# Shaping a nanobody against an Aeromonas DUF1413 protein

How does a binder grip a surface where glutamine, asparagine, serine and threonine mingle with scattered hydrophobic side chains? Polar groups that lose contact with water need new partners, while nonpolar patches need a close fit. This is the problem posed by a largely helical site on a DUF1413 domain-containing protein from Aeromonas. All structures and outcomes here are computed, and none rests on a binding measurement.

Target: MNMLNTAQIAQAQQLVDNMAKGTYTVKQIFGTSWANVPKKNLYGKCFKDAVMNGKINNIGFNTIKSNNHNVYDIK

Starting nanobody (VHH): QVQLQESGGGLVQAGGSLRLSCAASGSISSIDRMGWYRQAPGKQRELLASISSDGDTNYADSVKDRFTISRDNAKNTVYLQINSLKPEDTAVYYCNSLVLLPSGSFRNYWGQGTQVTVSS

Predicted starting complex, target first:
């Protein structure tokens, strides 16, 4: 996996769409479904790339709060 | 299939409180999270609060000071405590469940809604 495929993008979009406006990690967005994600570090990098490239709507990378781990703003 | 039944709505004076309940039945083991939404006439449905199957909560900023979501796992029931009610909180309140399908996709299930009316 070097980027999220179409099904993974759709899954991520559904989870983003069911979050209140706010700031979250990818683990928080996935909730209990995070347990089902294989290769979590690799997924996290691919998720960030998908957000940065506009593949997932209503979410942006938070450059100010992202320090030791990636944080996203959901609109 | 998941069935959701809301209760606890009604007419209340401004400043009052209500506790809404949502009982889930059916294929409940695949529920990822449950939440509460509301829709006022002429407005879009908005997410107020959600609670995951492991108990993590999530709130819209507009209500986090006044609304509390909680869960009773033994009863498969989620509650929304709504305090300090204002006329602007008048809406139909909907329970929602997000269900993880075997395909890896998610599906939303909705209750029929319960009316909350706040009089001044």
């Amino acid at each position: 996996m070097n980027m999220l495929n179409t099904a993974q993008i759709a899954q991520a979009q559904q989870l983003v769409d069911n979050m209140a406006k706010g700031t979250y990690t990818v683990k928080q967005i996935f909730g209990t479904s995070w347990a089902n994600v294989p290769k979590k570090n690799l997924y996290g990098k691919c998720f960030k790339d998908a957000v940065m490239n506009g593949k997932i709507n209503n979410i942006g990378f938070n450059t100010i709060k992202s320090n030791n781990h990636n944080v996203y703003d959901i609109k | 299939q998941v069935q959701l039944q809301e209760s606890g709505g009604g007419l209340v004076q401004a400043g009052g409180s209500l506790r809404l309940s949502c009982a889930a039945s059916g294929s409940i083991s695949s529920i990822d999270r449950m939440g509460w939404y509301r829709q006022a006439p002429g407005k879009q449905r908005e997410l107020l609060a959600s609670i995951s199957s492991d108990g993590d909560t999530n709130y819209a900023d507009s209500v986090k000071d006044r609304f509390t979501i909680s869960r009773d796992n033994a009863k498969n029931t989620v509650y929304l405590q709504i305090n300090s009610l204002k006329p602007e909180d008048t809406a139909v309140y909907y329970c929602n469940s997000l269900v993880l399908l075997p395909s890896g996709s998610f599906r939303n299930y909705w209750g029929q809604g319960t009316q909350v009316t706040v009089s001044s």

Numbering is sequential along each chain. Every replacement is in the nanobody, and each candidate is compared with the working design, the best so far.

## CDR3 and CDR1

What does F106→T do? This CDR3 phenylalanine rests against target Q11, Q14 and L15, and its backbone hydrogen-bonds to Q14.

Result: The candidate scores far below the starting design and has no reliable pose. Threonine is probably too small to cover the helix as the ring does.

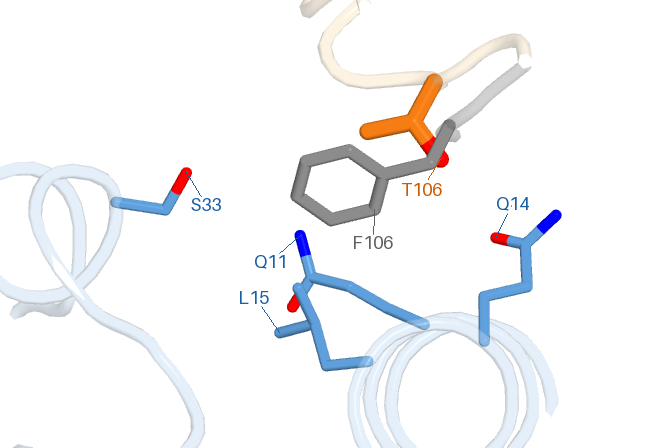
F106→T, overlaid on the earlier pose, near target Q11, Q14, L15 and S33, with the old side chain gray, the new one orange and target residues blue. These views use one predicted model apiece and draw its polar contacts as dashes; the text counts only contacts that most of the models share.

How does I28→T fare in CDR1, where the isoleucine has no lasting target contact?

Result: The score is essentially unchanged. Threonine makes no steady contact either, and I28 stays.

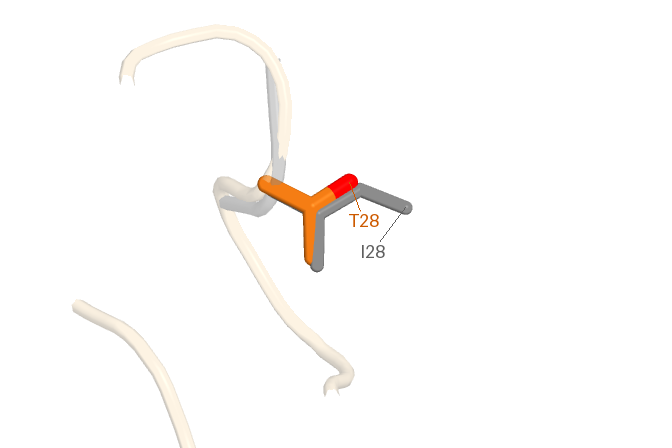
I28→T, with no target residue close enough to draw.

What about G104→N in CDR3, where the glycine backbone hydrogen-bonds to target Q11?

Result: Predicted binding is about the same, so G104 stays. Asparagine keeps the bond, which needs no side chain. Elsewhere, nanobody S53 loses its hydrogen bond to target T32.

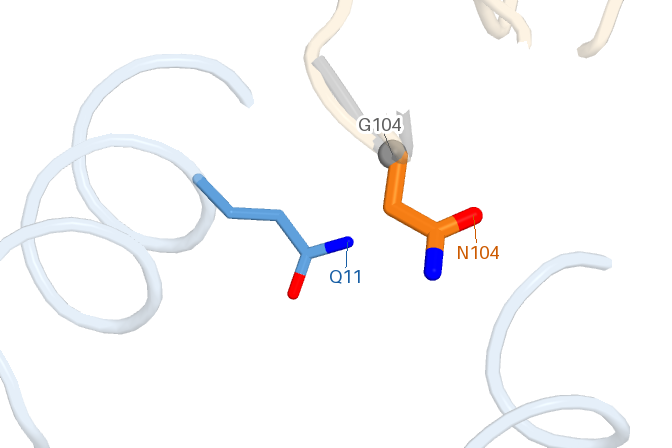
G104→N beside target Q11.

What follows from S105→L, at a CDR3 serine that only grazes target Q14?

Result: The calculation strongly favors it, and L105 enters the working design. Leucine lies against target A10, Q11 and Q14, probably burying the alanine methyl and the glutamines' carbon stems. Even polar residues offer nonpolar surface.

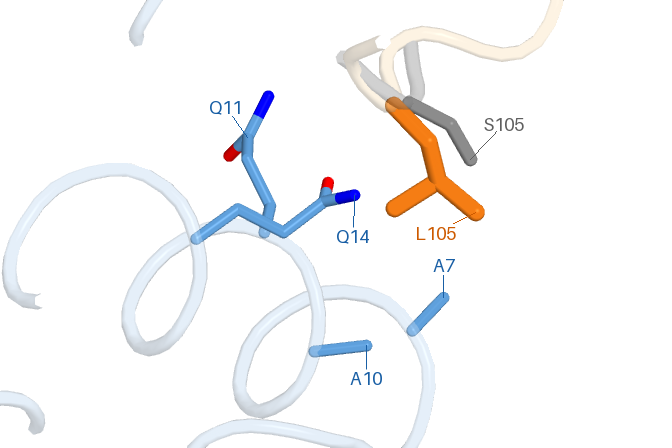
S105→L with target A7, A10, Q11 and Q14.

## CDR2

How does D56→F compare, given that this aspartate has no steady target contact?

Result: It scores above the working design and is carried forward. Nanobody D54 gains a hydrogen bond to target T32, but the ring itself finds no steady partner, so any explanation is uncertain.

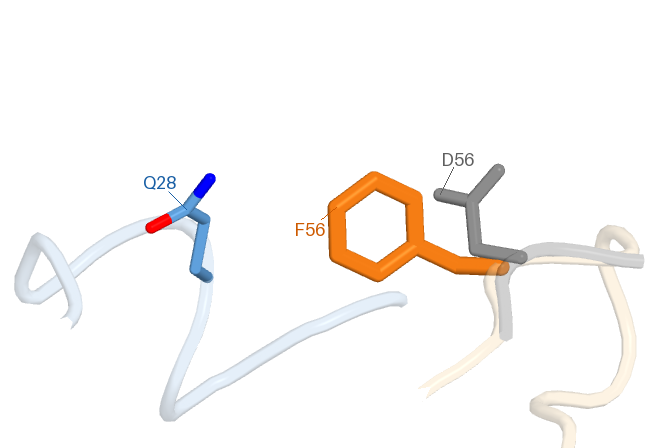
D56→F near target Q28.

What happens with S53→G, where the serine now only brushes target T32?

Result: The calculation has no real preference, and S53 stays. The glycine backbone bonds to target T32 and nanobody N58 meets target A20, while D54 loses its bond to T32. These shifts may cancel.

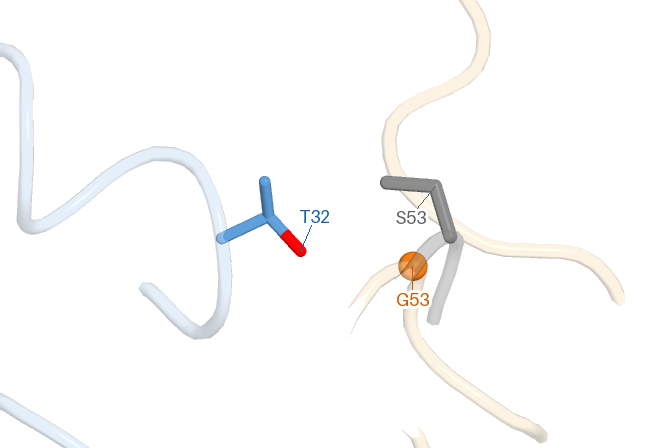
S53→G beside target T32.

## Contacts from the three loops

What do R33→V and F106→L do together? In CDR1, R33 hydrogen-bonds to the backbone of target F30. F106 covers target Q14 and L15 and bonds to Q14 through its backbone.

Result: Predicted binding is much weaker, with no dependable pose. Valine cannot donate a side-chain hydrogen bond and leucine lacks a flat ring; either loss could be responsible.

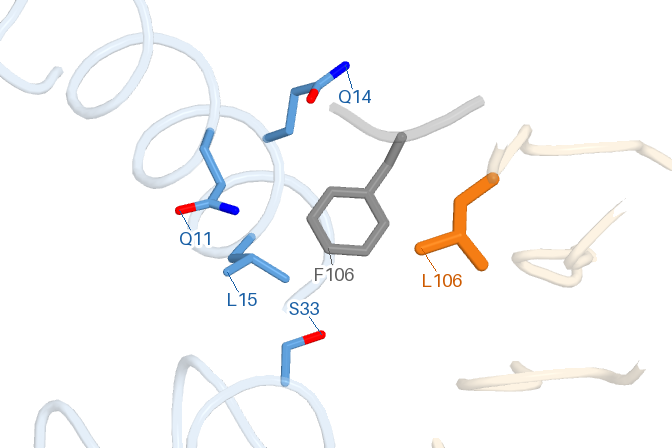
F106→L, overlaid on the earlier pose, with target Q11, Q14, L15 and S33.

And R33→S alone, at the arginine that bonds to the target F30 backbone?

Result: This candidate scores far below the working design, and its placement is uncertain. Serine can donate a hydrogen bond but probably lacks the reach.

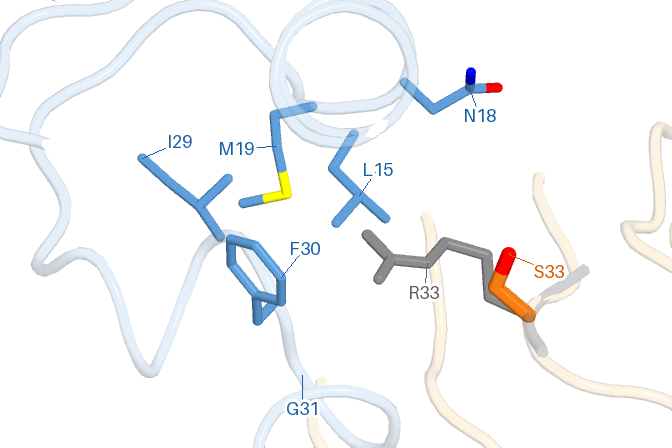
R33→S, overlaid on the earlier pose, near target N18, M19, I29 and F30.

How does F56→D combine with N108→T? F56 has no steady partner, and N108 in CDR3 lightly touches target N18.

Result: The pair is heavily disfavored by the calculation. Neither new residue holds a target contact. Undoing the earlier gain at 56 probably contributes, but the effect of T108 is not isolated.

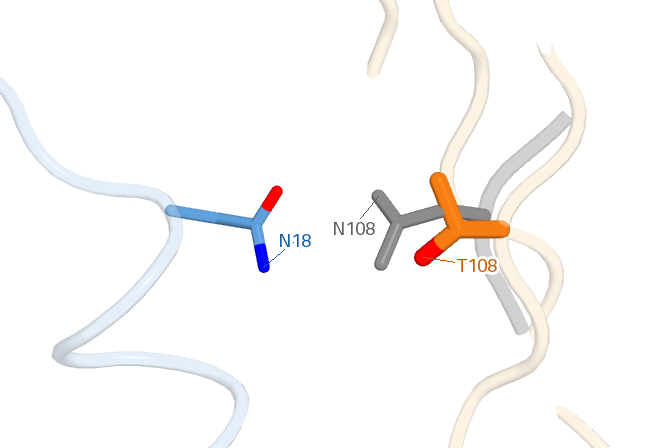
N108→T beside target N18.

What does R33→H make of the arginine's link to the target F30 backbone?

Result: Predicted binding is far weaker, and no trustworthy pose emerges. Histidine is shorter and usually uncharged. Together with the serine result, this suggests a need for arginine's length and multiple hydrogen-bond donors.

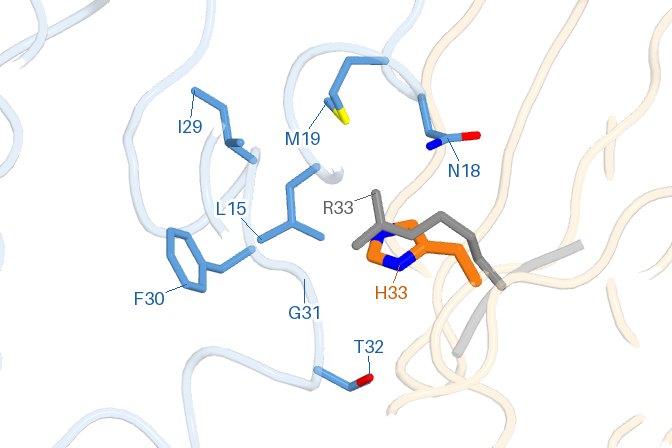
R33→H near target N18, M19, I29 and F30.

What comes of D54→Y with L105→H? In CDR2, D54 hydrogen-bonds to target T32, while L105 sits against target A10 and Q11.

Result: The calculation strongly disfavors the combination and gives no settled pose. Tyrosine may crowd T32, or polar histidine may suit the helix poorly; the two effects cannot be separated.

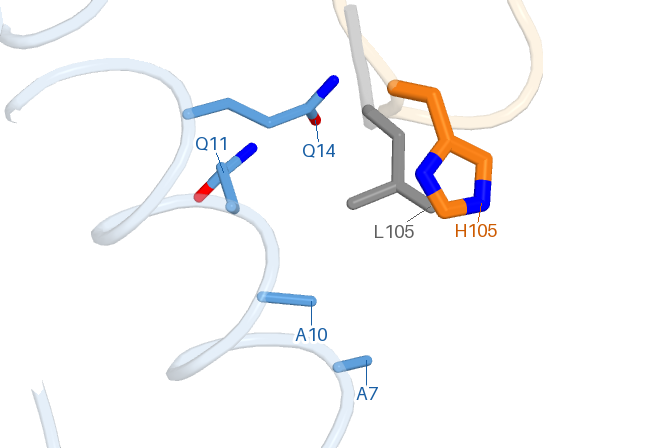
L105→H with target A7, A10, Q11 and Q14.

## CDR3 along the target helix

What is the effect of N108→H, where the asparagine makes only a glancing contact with target N18?

Result: It scores far below the working design, without a reliable pose. So light a contact does not explain this, though asparagine may help shape the loop.

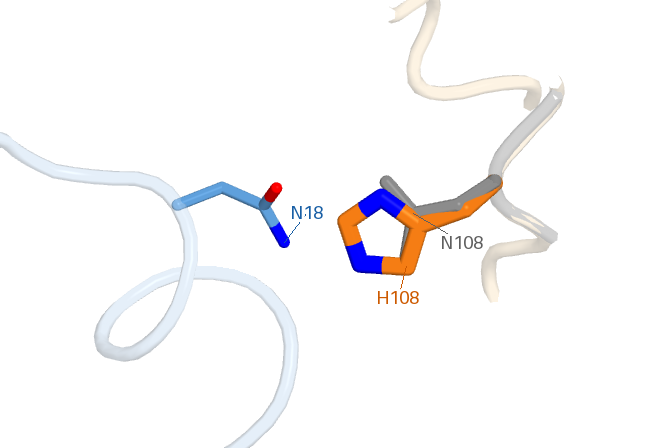
N108→H beside target N18.

What does F106→Y change? The existing ring lies on target Q14 and L15, with a backbone bond to Q14.

Result: Predicted binding is much weaker. Yet tyrosine keeps those contacts, touches target Q11 and hydrogen-bonds to target S33. The contacts do not account for the loss; perhaps burying the hydroxyl costs more than its bond repays.

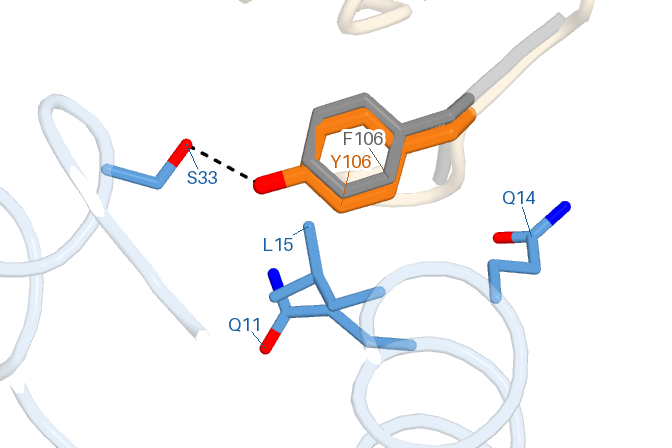
F106→Y with target Q11, Q14, L15 and S33.

How does L105→S fare, replacing the leucine that rests on target A10 and Q11?

Result: The calculation disfavors it, and L105 stays. Serine merely skims target Q14, supporting the inference that nonpolar coverage matters here.

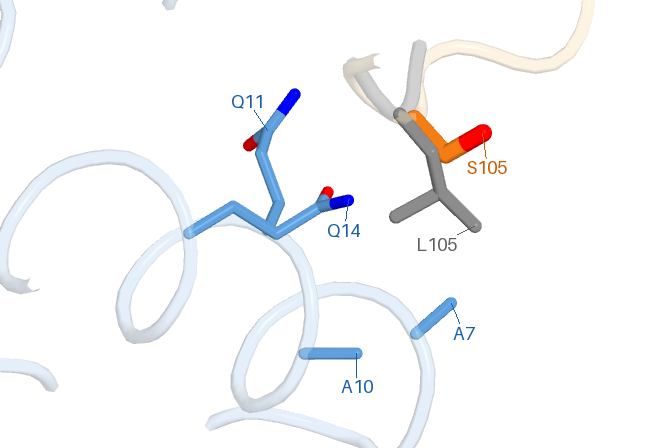
L105→S with target A7, A10, Q11 and Q14.

## CDR1 and the edge of CDR2

What do D32→N and Y59→S do together? D32 in CDR1 hydrogen-bonds to target S33, and Y59 in CDR2 brushes target A20, K21 and Y24.

Result: The candidate scores above the working design, and both replacements are kept. N32 retains the S33 bond and adds one to the target F30 backbone, while S59 grazes A20 and K21. Nanobody R33 trades its F30 bond for one to the target N18 backbone and leans on M19. Nanobody F56 meets target Y24, and D54 loses its T32 bond. Unlike aspartate, asparagine can donate to a backbone carbonyl, which may help, but neither replacement is tested alone.

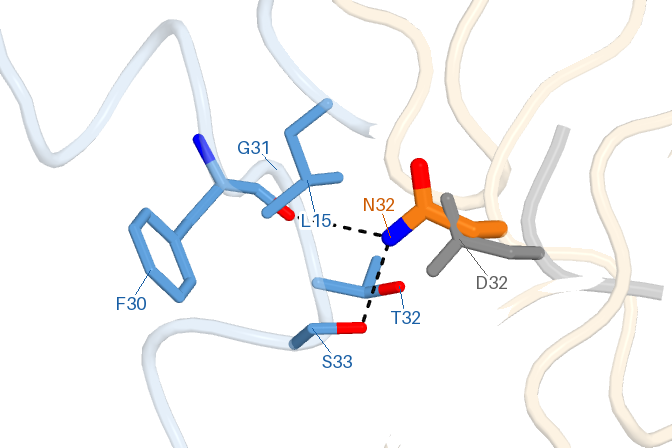
D32→N with target L15, F30, G31, T32 and S33.

What about N32→S with S59→G? N32 bonds to target S33 and the F30 backbone, while S59 lightly touches target A20 and K21.

Result: Predicted binding is far weaker. S32 hydrogen-bonds along the target backbone from F30 to S33 and nestles against G31 and S33, while G59 only grazes A20. These contacts do not explain the drop. Glycine might loosen the nanobody, but either replacement could be the cause.

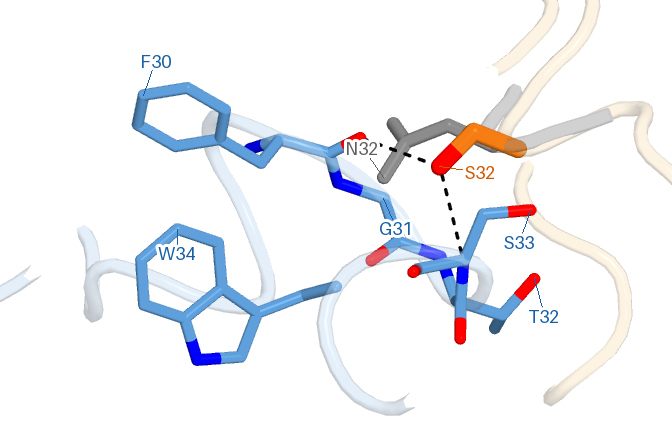
N32→S near target F30, G31, T32 and S33, with the old binder overlaid on the new pose.

## What the target wants

The best design carries D32→N, D56→F, Y59→S and S105→L. It scores far above the start, with a confidently predicted interface.

Final nanobody: QVQLQESGGGLVQAGGSLRLSCAASGSISSINRMGWYRQAPGKQRELLASISSDGFTNSADSVKDRFTISRDNAKNTVYLQINSLKPEDTAVYYCNSLVLLPSGLFRNYWGQGTQVTVSS

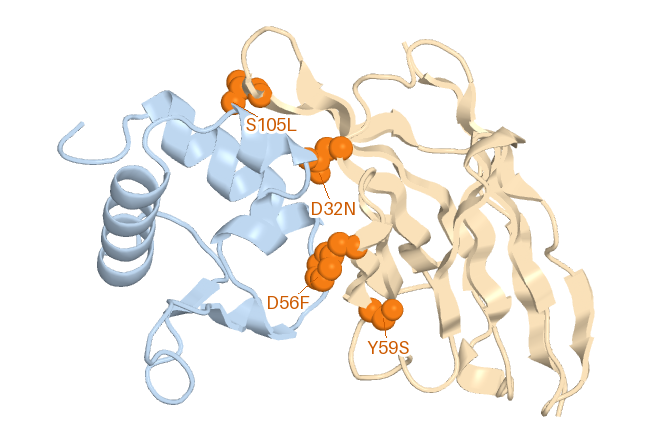
The whole final complex, with the target pale blue, the nanobody pale orange and side chains that differ from the start as orange spheres.

The predictions favor nonpolar cover for the target helix: nanobody L105 on target A10 and Q11, and F106 on Q11, Q14 and L15. Backbone hydrogen bonds from nanobody G104 and F106 accompany this packing.

They also favor hydrogen-bond donors facing the target backbone. Nanobody R33 reaches that of N18 and I29 in the final model, and N32, favored together with S59, reaches that of F30. In CDR2, phenylalanine is preferred to aspartate at 56, where it finally rests on target Y24 and Q28. Nanobody Y37, L47, N58 and L98 contact target N18 to A20, but their alternatives are untested.

The calculations argue against serine or histidine at 33, serine at 105, threonine or tyrosine at 106, and histidine at 108. They tolerate the replacements tried at 28, 53 and 104, without gain. An extra hydrogen bond alone is no guarantee of stronger predicted binding.